The binder, a nanobody, covers a patch of strands and neighbouring loops on a HIT domain-containing protein from an unclassified Frankia. Every structure and outcome here comes from computation, not measurement.

Target, possibly a single domain of the protein: MRRYAGSVAFTPLNPATRGHTLVVPNRHHEGIWDVDRSTWQGLMGVVHLVAGKLRQELRPDGINIIQSTGEAATQTMFHLHVHLVPRYAGDAMGPIWPTREVHRASP

Starting binder: QVQLVETGGGLVQPGGSLRLSCTASGFTVSDQVMTWYRQAPGKQRELVAVIQPGDDGANYTDSVRGRFTISRDNTKNMVYLQMNSLKPEDTAVYYCNVFANSSWGQGTQVTVSS

This is the structural model for those sequences.
């Protein structure tokens, strides 16, 4: 766990990939609809900083930055959080976009 | 193996108090964001309280702010929810969890009725 101005960053219990990090604001908001712009900007500043540290330390092949608001976006924790998910070729997370229902005709 | 066991629920009159306990095993509560959720019959599970790792920073949904207090005892690896000034609307099964964990315990029933 690391503290930043207005936020904390920590590793979830069941990381999707090596280095998966959550950034959570100190004050409670459910999602993007409830957070004021200034708090959101501060949170994104921390996310950007943490992403740079992950790149330097882990040298992933890519990174996903994911914020989900609402059940339709698969939100299950109704306290605003941002996932930083370092990606590696062949990792267990797989694609984040649908492939089977949209690309059923592929070779 | 991560396990969370909720206890301390029961039947209580409006205005009464209960203290819920969450016994955690398989991880250290002081290193994680810990939460309490509740689910009333026919409703979606909703967040009640959250406590930050390391410094006891706590936050609450508006409906319980000022009445409920989340805390933890790191030496016992436990999380608590002190519920005061209980209302019939607080009737639900209460669950503790670690942040972003998809597995749930059985929960503990709280019933507020005269």

Numbering is sequential along each chain, with no antibody scheme. The target's strands present Arg3, Val8, Phe10 and Val24, and its loops include Leu13, Asn26 and the stretch from Met77 to His81. Each design modifies the baseline, the best binder so far.

## Design 1: positions 33 and 52

Binder Val33 in CDR1, which rests on target Phe10, becomes Ala. Gln52 in CDR2, which rests on target Val8, becomes Leu. The variant is predicted to be affinity-enhancing and becomes the baseline.

Ala33 keeps the Phe10 contact, Leu52 reaches Val8, Val24 and Asn26, and binder Pro53 now meets Phe10. Leucine plausibly suits the two valines better than a polar amide does, though neither replacement is tested alone.

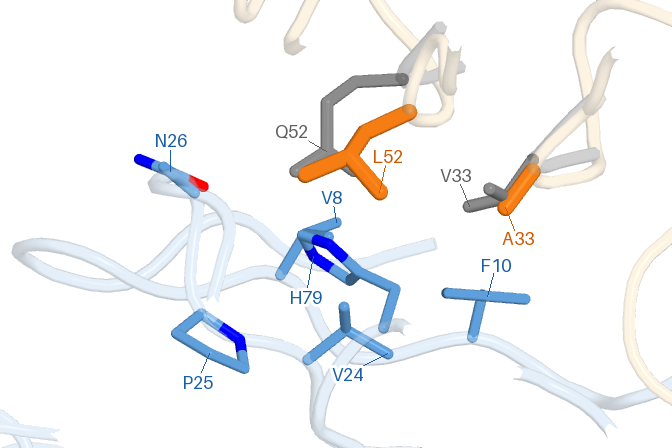
Val33 to Ala and Gln52 to Leu near target Val8, Phe10, Val24 and Asn26, with old side chains gray, new ones orange and target residues blue. These views use one predicted model apiece and draw its polar contacts as dashes; the text follows the consensus of the predictions, so the two can differ.

## Design 2: positions 31 and 33

In CDR1, Asp31 to Leu changes a residue that grazes target Phe10, and Ala33 to Val restores the original side chain against that ring. With both, the binder is expected to bind about as tightly as the baseline, which stays.

Leu31 only brushes Phe10 and Thr11, Val33 sits on Phe10, and binder Phe99 loses target His79. Valine's apparent acceptability hints that Leu52 mattered more in design 1.

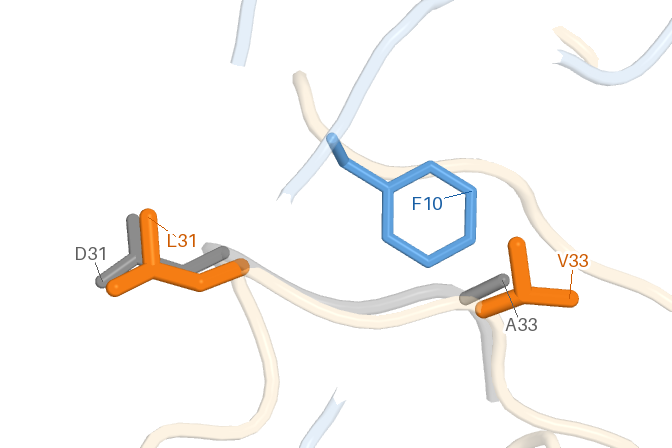
Asp31 to Leu and Ala33 to Val beside target Phe10.

## Design 3: position 54

Gly54 to Leu adds a side chain where CDR2 skims target Met1 and Arg3. Predicted binding stays put, and the replacement is dropped.

Leu54 lies against Met1, and binder Asp56 picks up Arg3. Contacts at a chain end, often mobile, may be worth little.

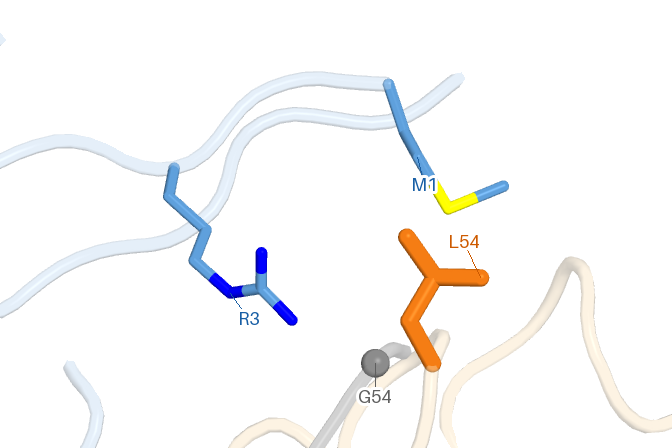
Gly54 to Leu near target Met1 and Arg3.

## Design 4: position 99

Phe99 to Thr removes a CDR3 ring that contacts target Phe10, Leu22, His79 and His81. When it enters the baseline, modelled binding holds steady. Phe99 is retained.

Thr99 touches Leu22 and Met77. The contacts do not explain why losing such a well-connected ring costs so little.

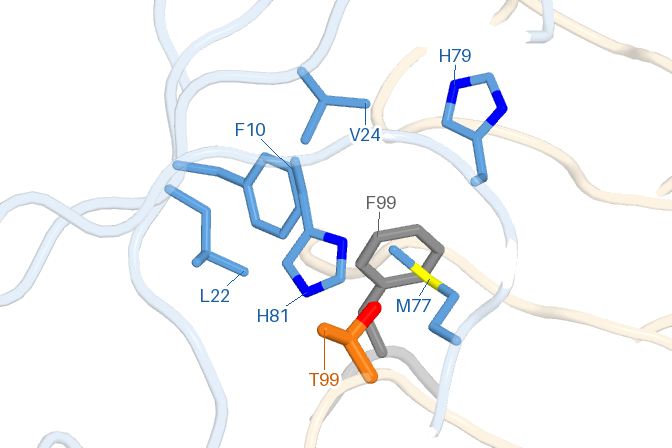
Phe99 to Thr among target Phe10, Leu22, Met77, His79 and His81.

## Design 5: position 52

Leu52 to His changes the binder residue lying across target Val8, Val24 and Asn26. In the prediction, this variant engages the target less strongly than the baseline, so Leu stays.

His52 keeps all three contacts and adds a hydrogen bond to His79. That bond probably fails to repay the cost of burying a polar ring against valines.

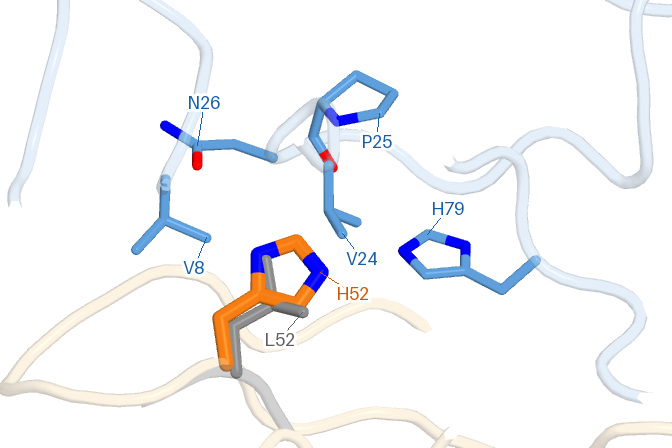
Leu52 to His near target Val8, Val24, Asn26 and His79.

## Design 6: positions 31 and 56

Asp31, at the fringe of target Phe10, becomes Tyr, and Asp56 in CDR2, with no lasting target contact, becomes Arg. The computed call for binding is flat, and neither is kept.

Tyr31 still only grazes Phe10. Arg56 contacts Arg3, Val8 and Asn26 and hydrogen-bonds to the Tyr4 backbone, but its positive charge near Arg3 may cancel those gains.

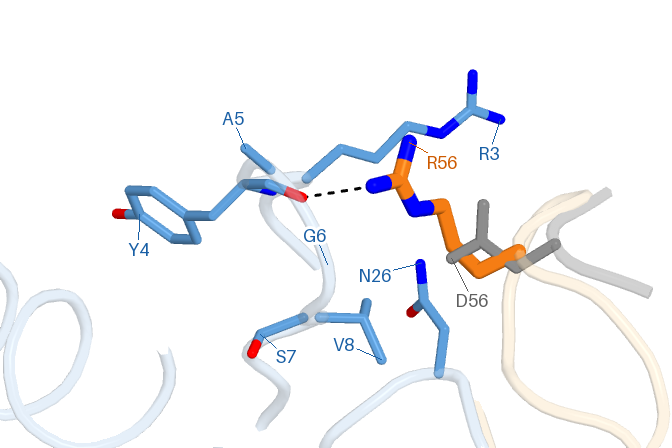
Asp56 to Arg near target Arg3, Tyr4, Val8 and Asn26.

## Design 7: position 50

Val50 to Arg puts a long, charged side chain where CDR2 leans on target His79. The variant is predicted to be affinity-preserving and is set aside.

Arg50 hydrogen-bonds to His79 and to the backbone of Pro25 and Asn26. These bonds may merely compensate for stripping water from the charge.

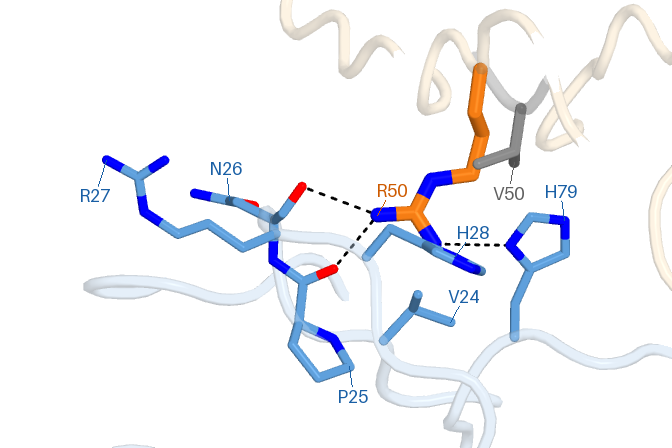
Val50 to Arg near target Pro25, Asn26 and His79.

## Design 8: positions 52 and 55

Leu52, on target Val8, Val24 and Asn26, becomes Phe, while Asp55, just within reach of target Arg3, becomes Tyr. Following these replacements, binding is expected to match the baseline, which is unchanged.

Phe52 covers Val8, Phe10 and Val24, and Tyr55 lies on Met1 and Arg3. Binder Gln32 loses its hydrogen bond to the target's Thr11 backbone. A nonpolar ring seems acceptable at 52, although Tyr55 could mask a cost.

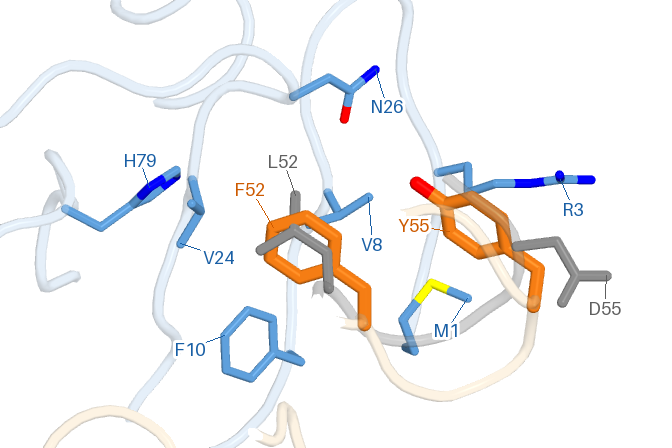
Leu52 to Phe and Asp55 to Tyr near target Met1, Arg3, Val8, Phe10 and Val24.

## Design 9: position 32

Gln32 to His replaces the CDR1 residue that hydrogen-bonds to the backbone of target Thr11. Computed binding barely moves, and Gln remains.

His32 settles against Leu13 instead, apparently an even trade of a hydrogen bond for nonpolar contact.

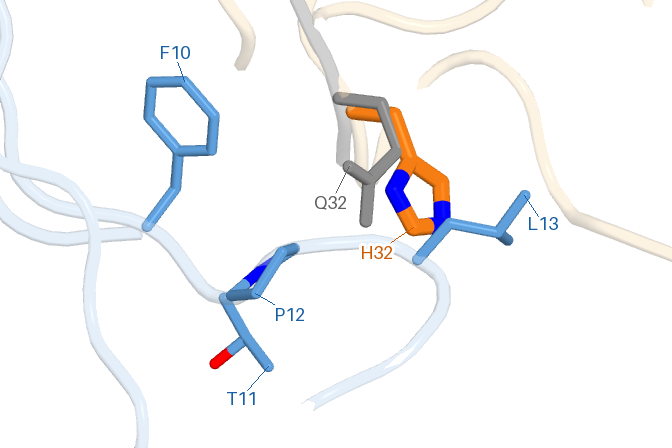
Gln32 to His beside target Thr11 and Leu13.

## Design 10: position 57

Gly57 to Thr alters a CDR2 position with no persistent target contact. With it in place, predicted binding improves, and this design becomes the baseline.

Thr57 rests against target Asn26. A small polar side chain likely suits this polar loop, and replacing glycine may also steady CDR2.

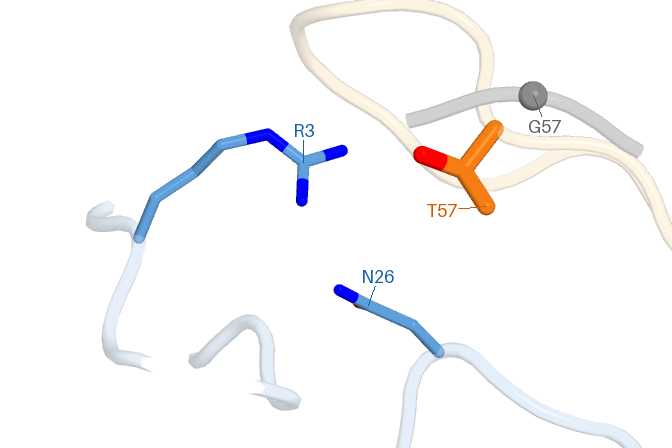
Gly57 to Thr near target Arg3 and Asn26.

## Design 11: position 31

Asp31 to Leu returns, this time alone, at the edge of target Phe10. The modelled variant engages the target about as strongly as the baseline and is not carried forward.

Leu31 again only brushes Phe10 and Thr11, while binder Leu52 registers a contact with Val24. Position 31 seems too peripheral for added hydrophobicity to pay.

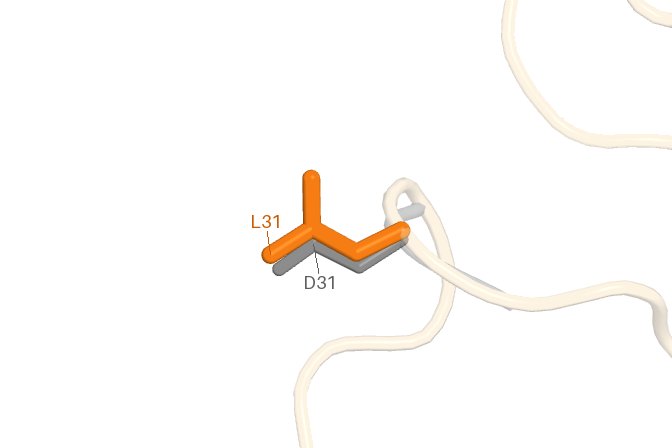
Asp31 to Leu, with no target residue close enough to draw.

## Design 12: positions 29 and 100

Val29 in CDR1, which has no stable target contact, and Ala100 in CDR3, which skims target Pro12 and Met77, both become Ile. The predicted call for binding is up, and both join the baseline.

Ile100 fits against Met77 and His81, while Ile29 stays clear of the target. Binder Asp31 gains Met1 and Phe99 gains Phe10, whereas Gln32 loses Leu13 and Tyr37 loses its hydrogen bond to the Phe78 backbone. Filling space beside Met77 is a plausible cause, but Ile29 could contribute by shaping CDR1.

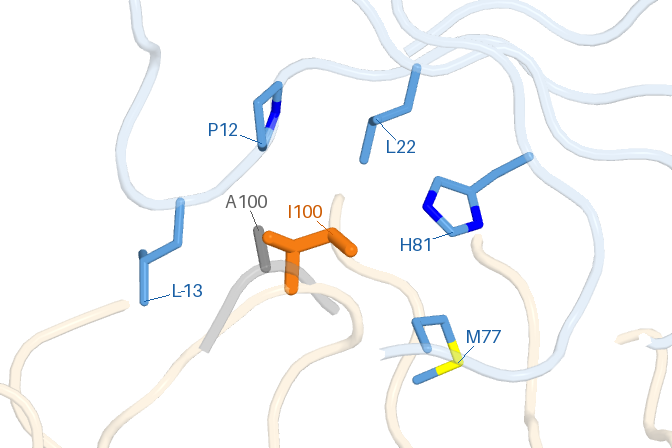
Ala100 to Ile near target Pro12, Met77 and His81.

## Design 13: positions 33 and 53

Ala33, on target Phe10, becomes Val. Pro53 in CDR2 becomes Ile; the proline contacts target Met1, Val8 and Phe10, and its backbone hydrogen-bonds to Arg3. The variant is predicted to be strongly affinity-lowering and is rejected.

Val33 keeps Phe10. Ile53 keeps Met1 and Phe10 but loses Val8 and the hydrogen bond. Binder Asp31, Leu52 and Thr57 also lose Met1, Val8 and Asn26, respectively. Val33 was tolerated on an earlier baseline, so suspicion falls on removing the proline, whose rigid ring may set the shape of CDR2.

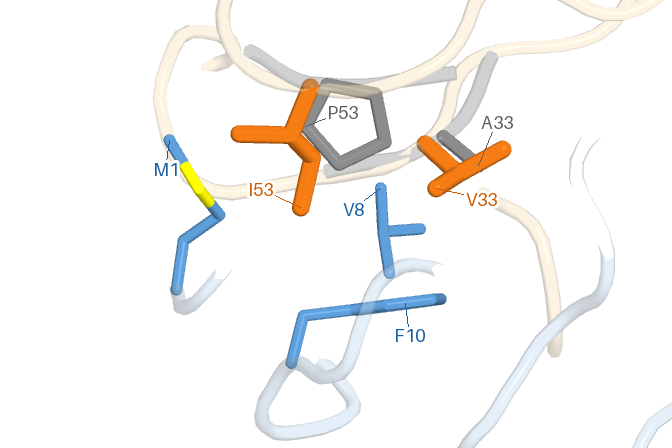
Ala33 to Val and Pro53 to Ile near target Met1, Val8 and Phe10.

## Design 14: positions 52 and 54

Leu52, here on target Val8 and Asn26, becomes Met, and Gly54, skimming target Met1 and Arg3, becomes Trp. This binder is expected to bind less tightly, so the baseline stands.

Met52 contacts Val8, Val24 and His79, and Trp54 contacts Met1 and Phe10. Binder Asp31 and Pro53 both lose Met1, and the Pro53 hydrogen bond to Arg3 disappears. Tryptophan may displace its neighbours where the smaller leucine was tolerated, but Met52 may share the blame.

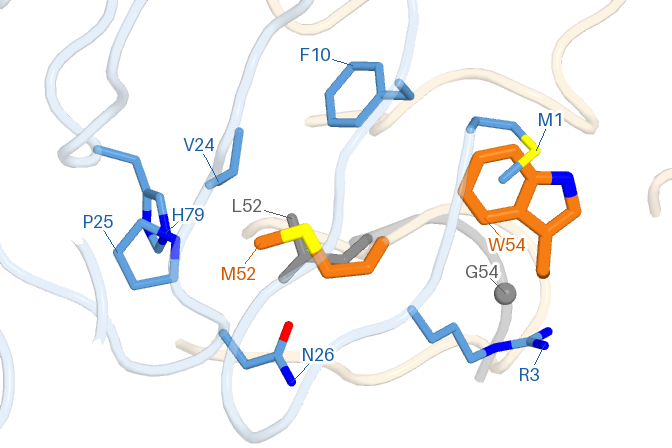
Leu52 to Met and Gly54 to Trp near target Met1, Arg3, Phe10, Val24 and His79.

## Design 15: position 33

Ala33 to Trp greatly enlarges the binder side chain facing target Phe10. Predicted binding goes down, and Ala is kept.

Trp33 reaches Phe10, Val24, Met77, His79 and His81, the same residues that binder Phe99 contacts in the baseline. Binder Gln32 gains Leu13 and Val50 gains Met77, but Tyr37 loses Met77, Leu52 loses Asn26, and Pro53 loses its bond to Arg3. The ring probably crowds an occupied space and shifts the binder.

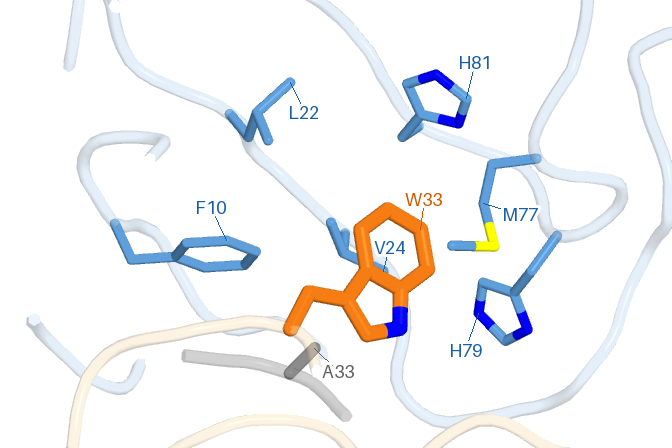
Ala33 to Trp among target Phe10, Val24, Met77, His79 and His81.

## Design 16: positions 99 and 100

Phe99, which spans target Phe10, Val24, Met77, His79 and His81, becomes Val. Ile100, on Met77 and His81, becomes Thr. When both are introduced, modelled binding declines sharply, and the baseline is retained.

Val99 holds only Met77, and Thr100 merely brushes Pro12, Leu13 and Leu22. Binder Gln32 gains Leu13 and Leu52 gains Val24, but Thr35 and Tyr37 lose Met77, and Leu52 loses Asn26. Since Thr99 was tolerated earlier, the loss may reflect Thr100 or the shrinking of both residues together.

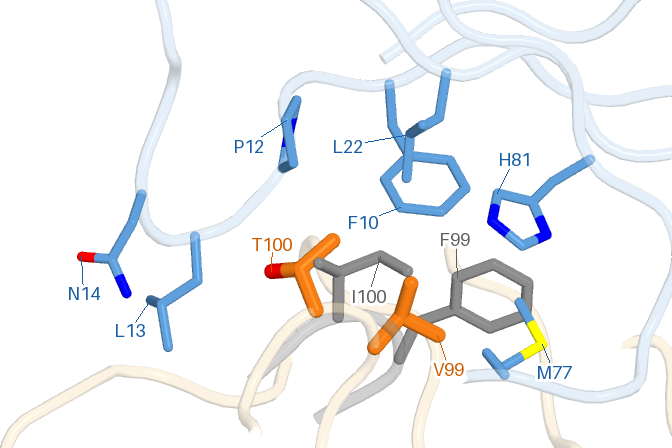
Phe99 to Val and Ile100 to Thr near target Phe10, Leu13, Met77 and His81.

## What the target favors

Design 12 is the best overall, carrying Ile29, Ala33, Leu52, Thr57 and Ile100. Its modelled interface is confident, and its predicted binding is far better than the starting binder's.

Final binder: QVQLVETGGGLVQPGGSLRLSCTASGFTISDQAMTWYRQAPGKQRELVAVILPGDDTANYTDSVRGRFTISRDNTKNMVYLQMNSLKPEDTAVYYCNVFINSSWGQGTQVTVSS

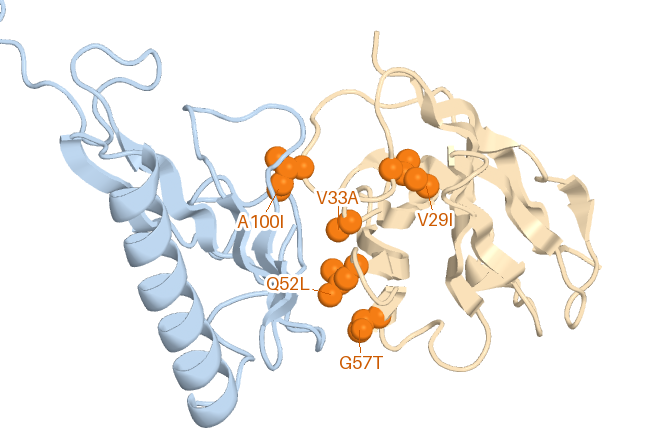
The final complex, with the target pale blue, the binder pale orange and side chains that differ from the start as orange spheres.

The predictions favor nonpolar coverage of target Phe10, Val24, Met77, His79 and His81 by binder Phe99 and Ile100, with a small Ala or Val at 33. Binder Thr35, Tyr37 and Leu47 also surround Met77, while Val2, Phe27 and Val98 cover Leu13, though none of these is varied.

In CDR2, they favor Leu52, or possibly Phe, over target Val8, Pro53 beside Phe10, and a small Thr57 against Asn26. In the final model, binder Asp55 forms a salt bridge with Arg3, and Asn59 hydrogen-bonds to the backbone of Asn26 and His28.

They disfavor Trp33, His52 and shrinking 99 and 100 together. Replacing Pro53 or placing Trp at 54 also looks risky, although each is tested only in a pair. The replacements tried at 31, 32, 50, 55 and 56 bring no predicted gain, and extra contacts or hydrogen bonds alone are a poor guide on this surface.